Interviewer: How does a small helical binder hold on to a site where short helices give way to a loop, and hydrophobic side chains sit among charged ones? Our target is a thioesterase family protein from Spirochaetales, and the binder is an 84-residue minibinder.

Target sequence: MTHTFYVEVRSYELDAYNHVNNSVYLNYLEYARMQFLKKIGFDYVGMIEEGYMLYVSHIDIKYKHSAKLYDKLAIEVTHIDLGKVSGTFLQVIKNEEGKVCAEAKVTWACVDSTGRPVKIPEKYLVPGLEPELQP

Starting binder: SEEEMEAYLEGLREIFRRLKRLLEDHGVDPRSPYGRKAIRRMRRFLNVFRELYPGYRASPGDPPDGERPNPDAAERWLDEVERR

Co-folded model of the target and the binder:
């Protein structure tokens, strides 16, 4: 289940060459992941209140086509792997021409209040988080 | 909330359609380890939904994956598939 979210590039996101700063792409990725969790009904606030934390443990990102001021970027989010305590998002950022600006694999983990890896309680594992099954 | 329930229902619709494609279109054996795992996951989502939204009602004739998904119809379909 791939979901797409959109941002428009703003002026303070640019570097000295008038291209989106490399670090800003991570902000776009996070925005889209948060929108994804909201869209699938994932109770992020409830998990935090029960003492669980979801954190990003690893990001593998490739920068391709540069994005510019006022570009409308399509940010794809696909949850491609779900383990007991962790998972992986595949994310792709495209411009209006369909060119890939960035591609990333984002690994997250669930921990308790002491920082130990723990299983996400079943009530938070909504169907929209389920990775696609391969025949 | 109503929004959270509707998001859950959309996810149920999608998971059911994927499972149906695996079993009917790709010929995955429902008794294989893979088929059993997929069916158990579907049942778990249905059970969690009933616990989270006990007031939800679909009409008796509503399909598992329609505009108003029917969890009871989905459960009956799973029972039928496992009897094959």
């Amino acid at each position: 289940m791939t979901h797409t979210f959109y941002v428009e590039v703003r002026s303070y996101e640019l570097d000295a060459y008038n291209h989106v700063n490399n670090s800003v792409y991570l902000n776009y990725l996070e925005y889209a992941r948060m929108q994804f969790l909201k869209k699938i009904g994932f109770d992020y606030v409830g998990m935090i209140e029960e003492g669980y934390m979801l954190y990003v443990s690893h990001i593998d990102i490739k920068y391709k086509h540069s994005a510019k001021l006022y570009d409308k970027l399509a940010i794809e989010v696909t949850h491609i792997d779900l383990g007991k305590v962790s998972g992986t998002f595949l994310q792709v950022i495209k411009n209006e021409e369909g060119k890939v600006c960035a591609e990333a694999k984002v690994t997250w983990a669930c921990v308790d209040s002491t920082g130990r890896p723990v299983k996400i309680p079943e009530k938070y594992l909504v169907p929209g988080l389920e990775p696609e099954l391969q025949p | 909330s109503e929004e959270e329930m509707e998001a859950y229902l959309e996810g149920l619709r999608e998971i059911f359609r994927r499972l149906k494609r695996l079993l009917e279109d790709h010929g995955v054996d429902p008794r294989s380890p893979y088929g059993r795992k997929a069916i158990r996951r579907m049942r778990r989502f249905l059970n969690v939904f009933r616990e989270l939204y006990p007031g939800y009602r679909a009409s008796p004739g509503d399909p598992p994956d329609g505009e108003r998904p029917n969890p009871d119809a989905a459960e009956r379909w799973l029972d039928e598939v496992e009897r094959r």

Designer: It has to cover nonpolar surface without leaving buried polar groups unpaired. All the structures and binding outcomes here are computed, not measured.

Interviewer: The starting binder is the current lead. Is binding preserved, improved or reduced with G11S and L12F?

Designer: Greatly reduced, in the prediction. In the binder's first helix, G11 grazes target P127 and G128, while L12 rests on P127. The candidate has no reliable bound structure. Both side chains grow, so crowding is plausible, but I can't separate their effects.

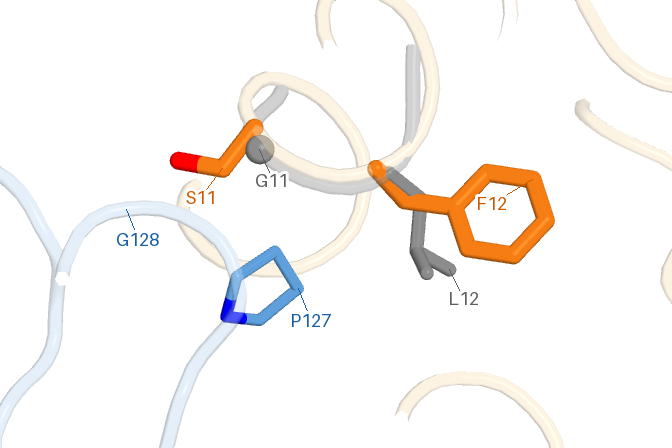
G11S and L12F near target P127 and G128, with old side chains gray, new ones orange and target residues blue. In every panel, a dashed line is a polar contact in that particular model; the text goes by what most predictions agree on, which may be fewer bonds.

Interviewer: What do you expect from I15Q with R18L?

Designer: Binding is likely impaired. On the first helix, I15 contacts target P127 and E130, and R18 lies against E132 and hydrogen-bonds to the E130 backbone. The new contacts are uncertain. Glutamine is less hydrophobic than isoleucine, and leucine's side chain cannot hydrogen-bond, so either could contribute.

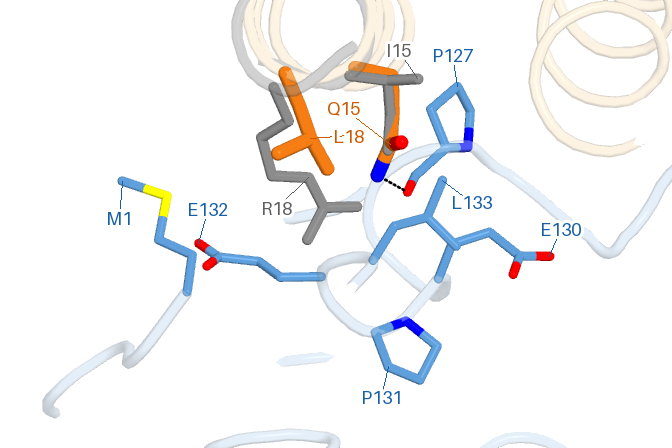
I15Q and R18L near target P127, E130 and E132.

Interviewer: Do Y34Q and F45V, in the second helix, leave binding increased, decreased or unchanged?

Designer: Essentially unchanged, as modelled, so the current lead stays. Q34 keeps tyrosine's hydrogen bond to the target Q134 backbone but loses its packing. F45 covers target V126, P127 and E130, whereas valine reaches only P127. Other contacts may compensate: binder R41 meets target L133, and binder R44 meets L125 while switching its salt bridge from E122 to E130.

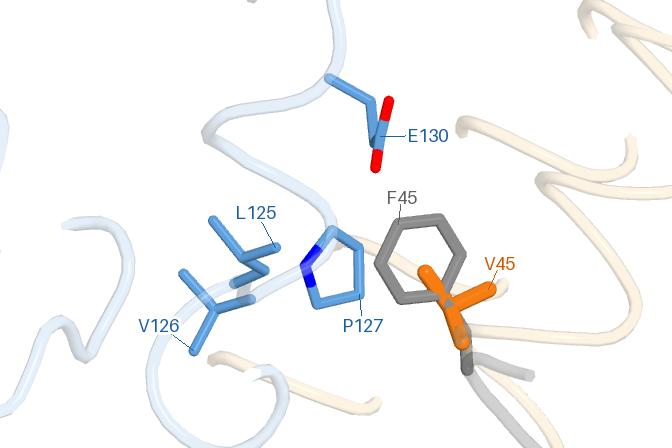
F45V near target L125, V126, P127 and E130.

Interviewer: What is the expected affinity change for Y8F?

Designer: A predicted decrease. Y8, on the first helix, lies against target V126 and P127, and the candidate can't be placed with confidence. Only the hydroxyl is removed, which suggests it matters, though the contacts don't show why.

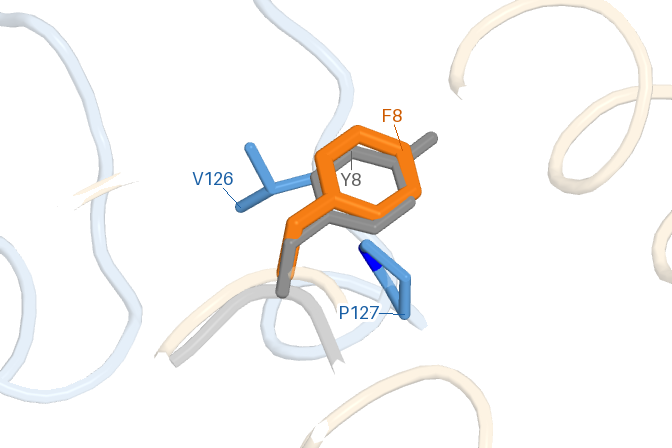
Y8F beside target V126 and P127.

Interviewer: How should Y34F affect complex formation?

Designer: It is predicted to make little difference, and isn't kept. Without the hydroxyl, the bond to the target Q134 backbone goes, as does binder R18's bond to E130. The ring now contacts target L133 and P135 as well as Q134, so broader packing may offset those losses.

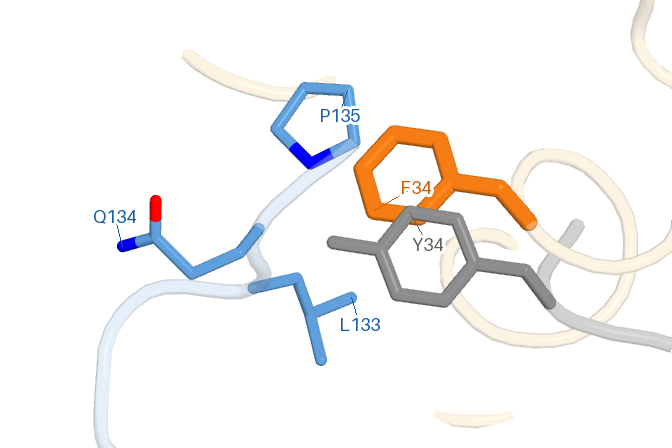
Y34F beside target L133, Q134 and P135.

Interviewer: Does a candidate with G11W and R41N outperform the current lead?

Designer: No, its predicted binding is far worse, with no dependable pose. Tryptophan puts a bulky ring where glycine skims target P127 and G128. On the second helix, asparagine cannot reproduce R41's salt bridge to target E130. Crowding, lost charge pairing or both could be responsible.

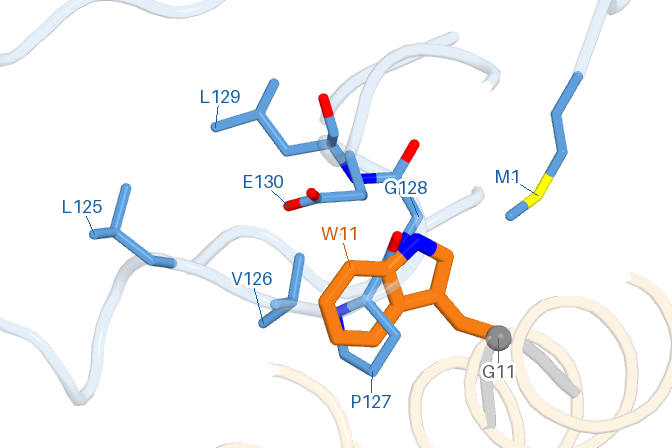
G11W overlaid on the current lead's pose, near target V126, P127, G128 and E130.

Interviewer: Does Y34K preserve, improve or reduce binding?

Designer: It improves predicted binding, and this candidate becomes the current lead. Tyrosine engages only target Q134, while lysine hydrogen-bonds to the backbones of Q134 and P135 and rests against P135. A flexible, positive side chain may suit the exposed oxygens at this end of the target chain.

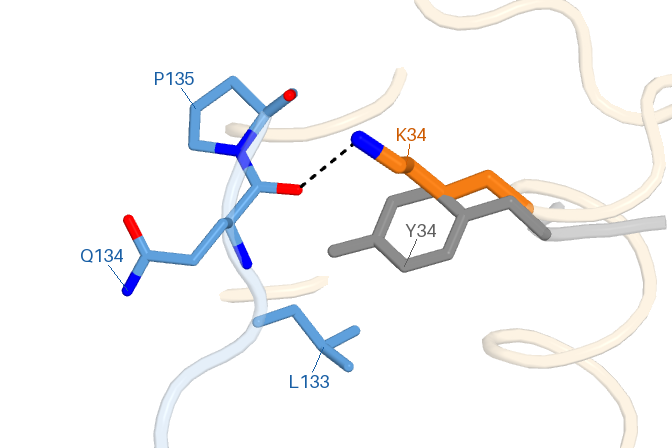
Y34K beside target L133, Q134 and P135.

Interviewer: How is F45D expected to compare with that lead?

Designer: Binding is likely to be severely impaired. The binder gives up the ring covering target V126, P127 and E130, and no clear arrangement replaces it. Valine is tolerated here alongside Y34Q, so I suspect the charge more than the size: aspartate would face nonpolar surface and a negative glutamate.

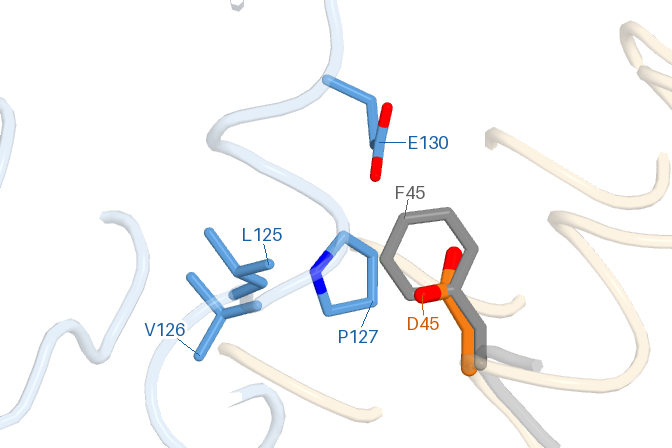
F45D near target L125, V126, P127 and E130.

Interviewer: How would you classify the effect of Y8V on binding?

Designer: As sharply decreased, in the prediction. The candidate's placement is unresolved, but short, branched valine probably cannot span target V126 and P127 as tyrosine does. It is also generally a poor helix former.

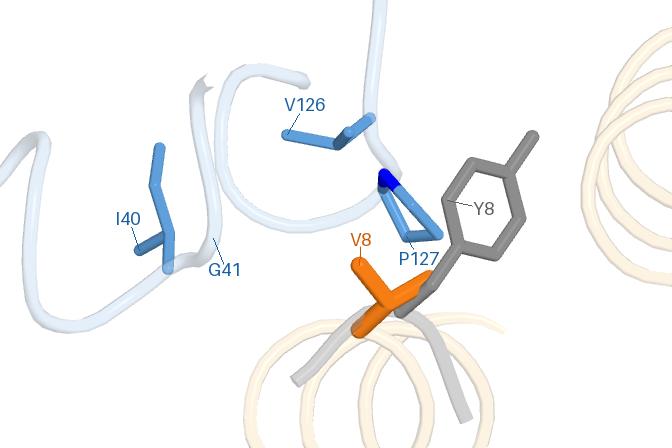
Y8V near target I40, G41, V126 and P127.

Interviewer: What affinity change do you expect from A38P?

Designer: None to speak of is predicted, so alanine stays. In the second helix, proline turns a glancing contact with target L133 into a fuller one. Binder R18 gains a hydrogen bond to the target P131 backbone, while K34 loses its bond to Q134. These changes may cancel out.

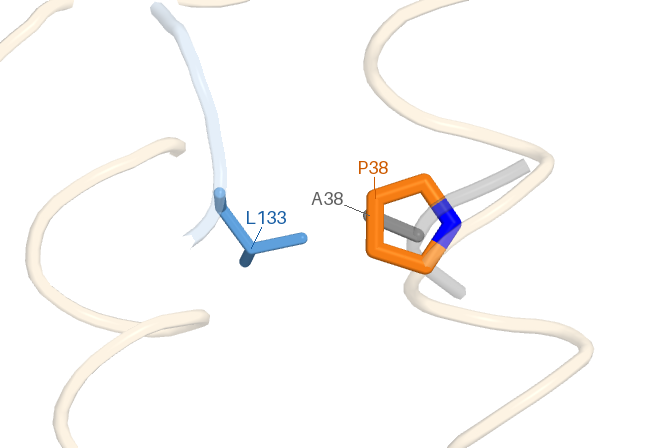
A38P beside target L133.

Interviewer: What is the prediction for complex formation with A58P?

Designer: It should be unaffected, and the mutation isn't carried forward. Position 58 lies in a binder loop, where neither alanine nor proline makes lasting contact with the target.

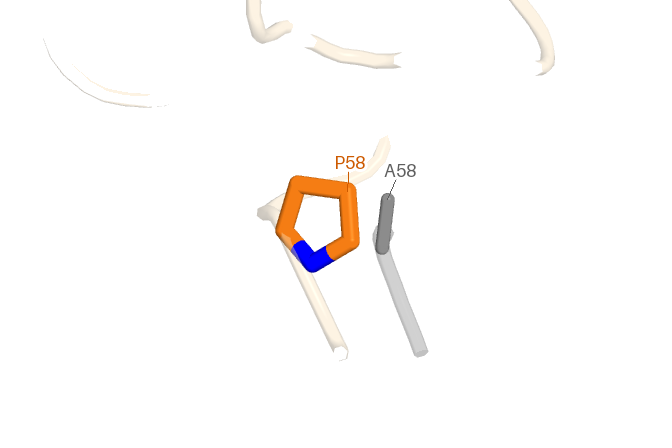
A58P, with no target residue close enough to show.

Interviewer: Is it fair to say G11E outperforms the current lead?

Designer: No, it is predicted to bind much more weakly, and its contacts are uncertain. Glycine lets the first helix pass close to target P127 and G128. Serine and tryptophan both appear in poor candidates, and glutamate now fares badly alone, so I infer there is little room for a side chain.

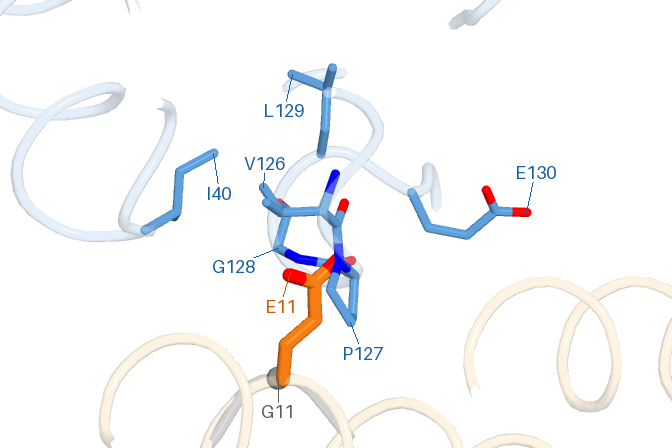
G11E overlaid on the current lead's pose, near target I40, P127, G128 and E130.

Interviewer: Is binding preserved, improved or reduced with I15Y and R18Q?

Designer: Greatly improved, as computed, and both join Y34K in the current lead. Y15 keeps isoleucine's contact with target E130 but trades P127 for L133. Q18 stays against E132, adds contact with L133, and hydrogen-bonds to the backbone of L133 instead of E130. Binder L19 and A38 also close on L133. Enclosing that leucine may explain the gain, though this pair alone can't apportion credit.

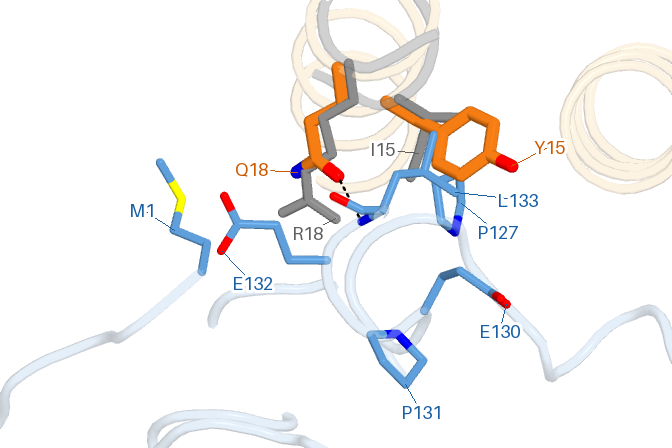
I15Y and R18Q near target P127, E130, E132 and L133.

Interviewer: What binding outcome do you expect for L22E?

Designer: Likely impaired, by a wide margin. L22, on the first helix, sits against target P135. Glutamate contacts L133 instead, and binder H26 loses P135 too. A charged group probably makes a poor cover for proline's nonpolar ring.

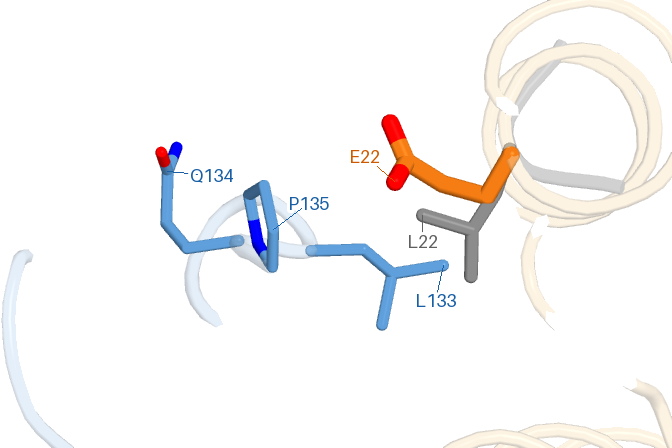
L22E near target L133, Q134 and P135.

Interviewer: With H26R and K34H, is binding increased, decreased or unchanged?

Designer: About unchanged in the prediction, so neither is kept. On the first helix, R26 contacts target P135 as histidine does. H34 retains the bond to the Q134 backbone but loses lysine's hold on P135. Binder R44 gains target L125, and binder E14 loses target M1. Arginine might make up for the lost positive charge near P135, but the mutations aren't separated.

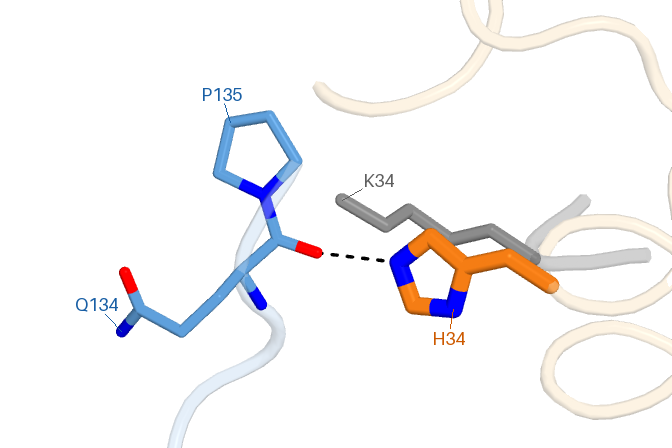
K34H beside target Q134 and P135.

Interviewer: What is the expected affinity change for N47R?

Designer: A predicted increase, making this the current lead. N47, on the second helix, has no consistent target partner. The longer, positive arginine forms a salt bridge with target E122, and binder R44 gains contact with L125. The added charge pair plausibly secures this edge of the interface.

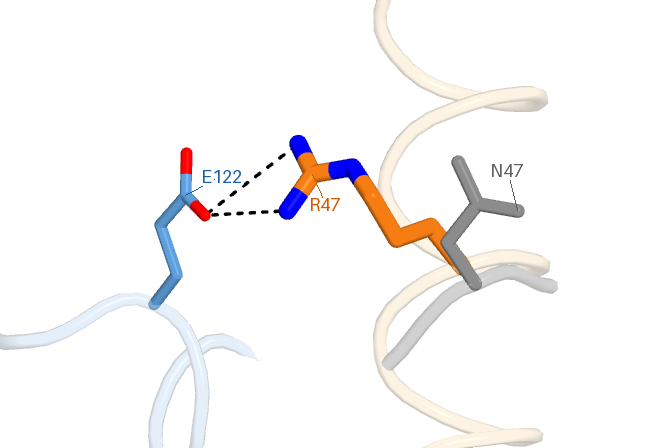
N47R beside target E122.

Interviewer: How should Y15I affect complex formation?

Designer: It is predicted to be strongly disfavored. Isoleucine contacts target P127 in place of E130 and L133. Binder Q18 and A38 lose their packing against L133, and R44 loses L125. Binder R41 picks up L133 and R44 pairs with E130, apparently without making up the difference. Since Q18 is still present, this comparison isolates the importance of Y15 in the current lead.

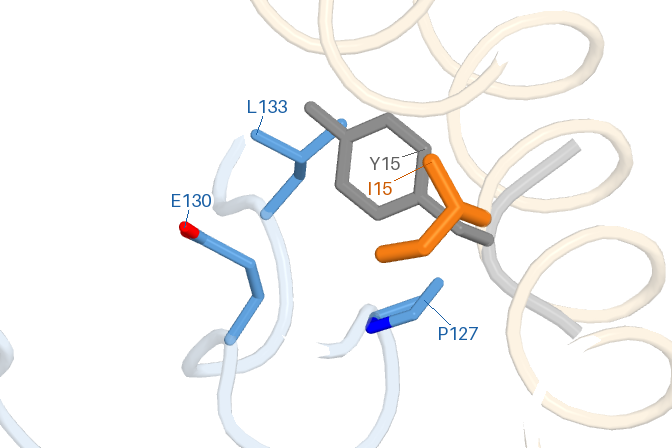
Y15I near target P127, E130 and L133.

Interviewer: Does Y8R outperform the current lead?

Designer: No, it is predicted to underperform. Arginine keeps contact with target V126 and adds a hydrogen bond to the K123 backbone, but loses P127. That bond seems not to replace tyrosine's fit against proline. Phenylalanine also falls short, so an aromatic ring alone appears insufficient.

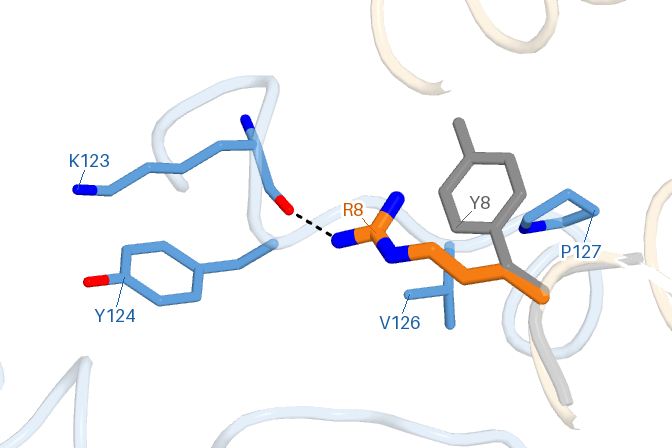
Y8R near target K123, Y124, V126 and P127.

Interviewer: Which candidate ranks best overall?

Designer: The one carrying I15Y, R18Q, Y34K and N47R. Its predicted binding is far better than the starting binder's, and its interface is modelled with confidence.

Its sequence is: SEEEMEAYLEGLREYFRQLKRLLEDHGVDPRSPKGRKAIRRMRRFLRVFRELYPGYRASPGDPPDGERPNPDAAERWLDEVERR

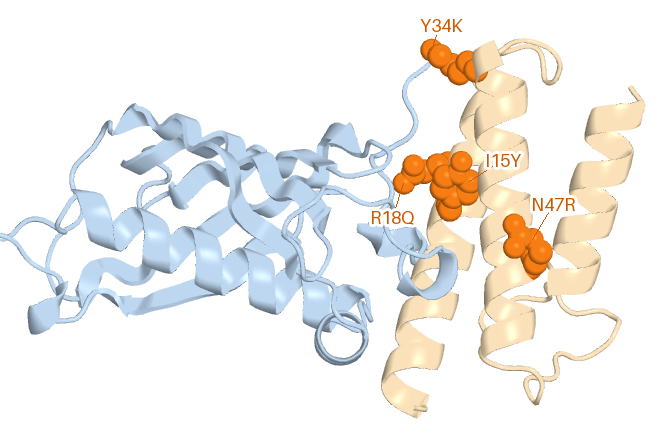
The whole final complex, with the target pale blue, the binder pale orange and side chains that differ from the start as orange spheres.

Interviewer: So what does this target want from a binder?

Designer: The predictions favor two helices covering target V126, P127, L133 and P135. Around V126 and P127, that means tyrosine at binder position 8, hydrophobic side chains at 12 and 45, and glycine at 11. Around L133, they favor binder Y15, accompanied by L19, A38 and a Q18 that bonds to the target backbone, although glutamine's own contribution is unresolved.

At target P135, they favor leucine at binder position 22 and lysine at 34, a fairly tolerant position. Binder R41 and R47 supply positive partners for target E130 and E122. The predictions argue against adding a side chain at 11, replacing the tyrosines at 8 and 15, or putting acidic residues at 22 and 45, where the binder meets the target's prolines.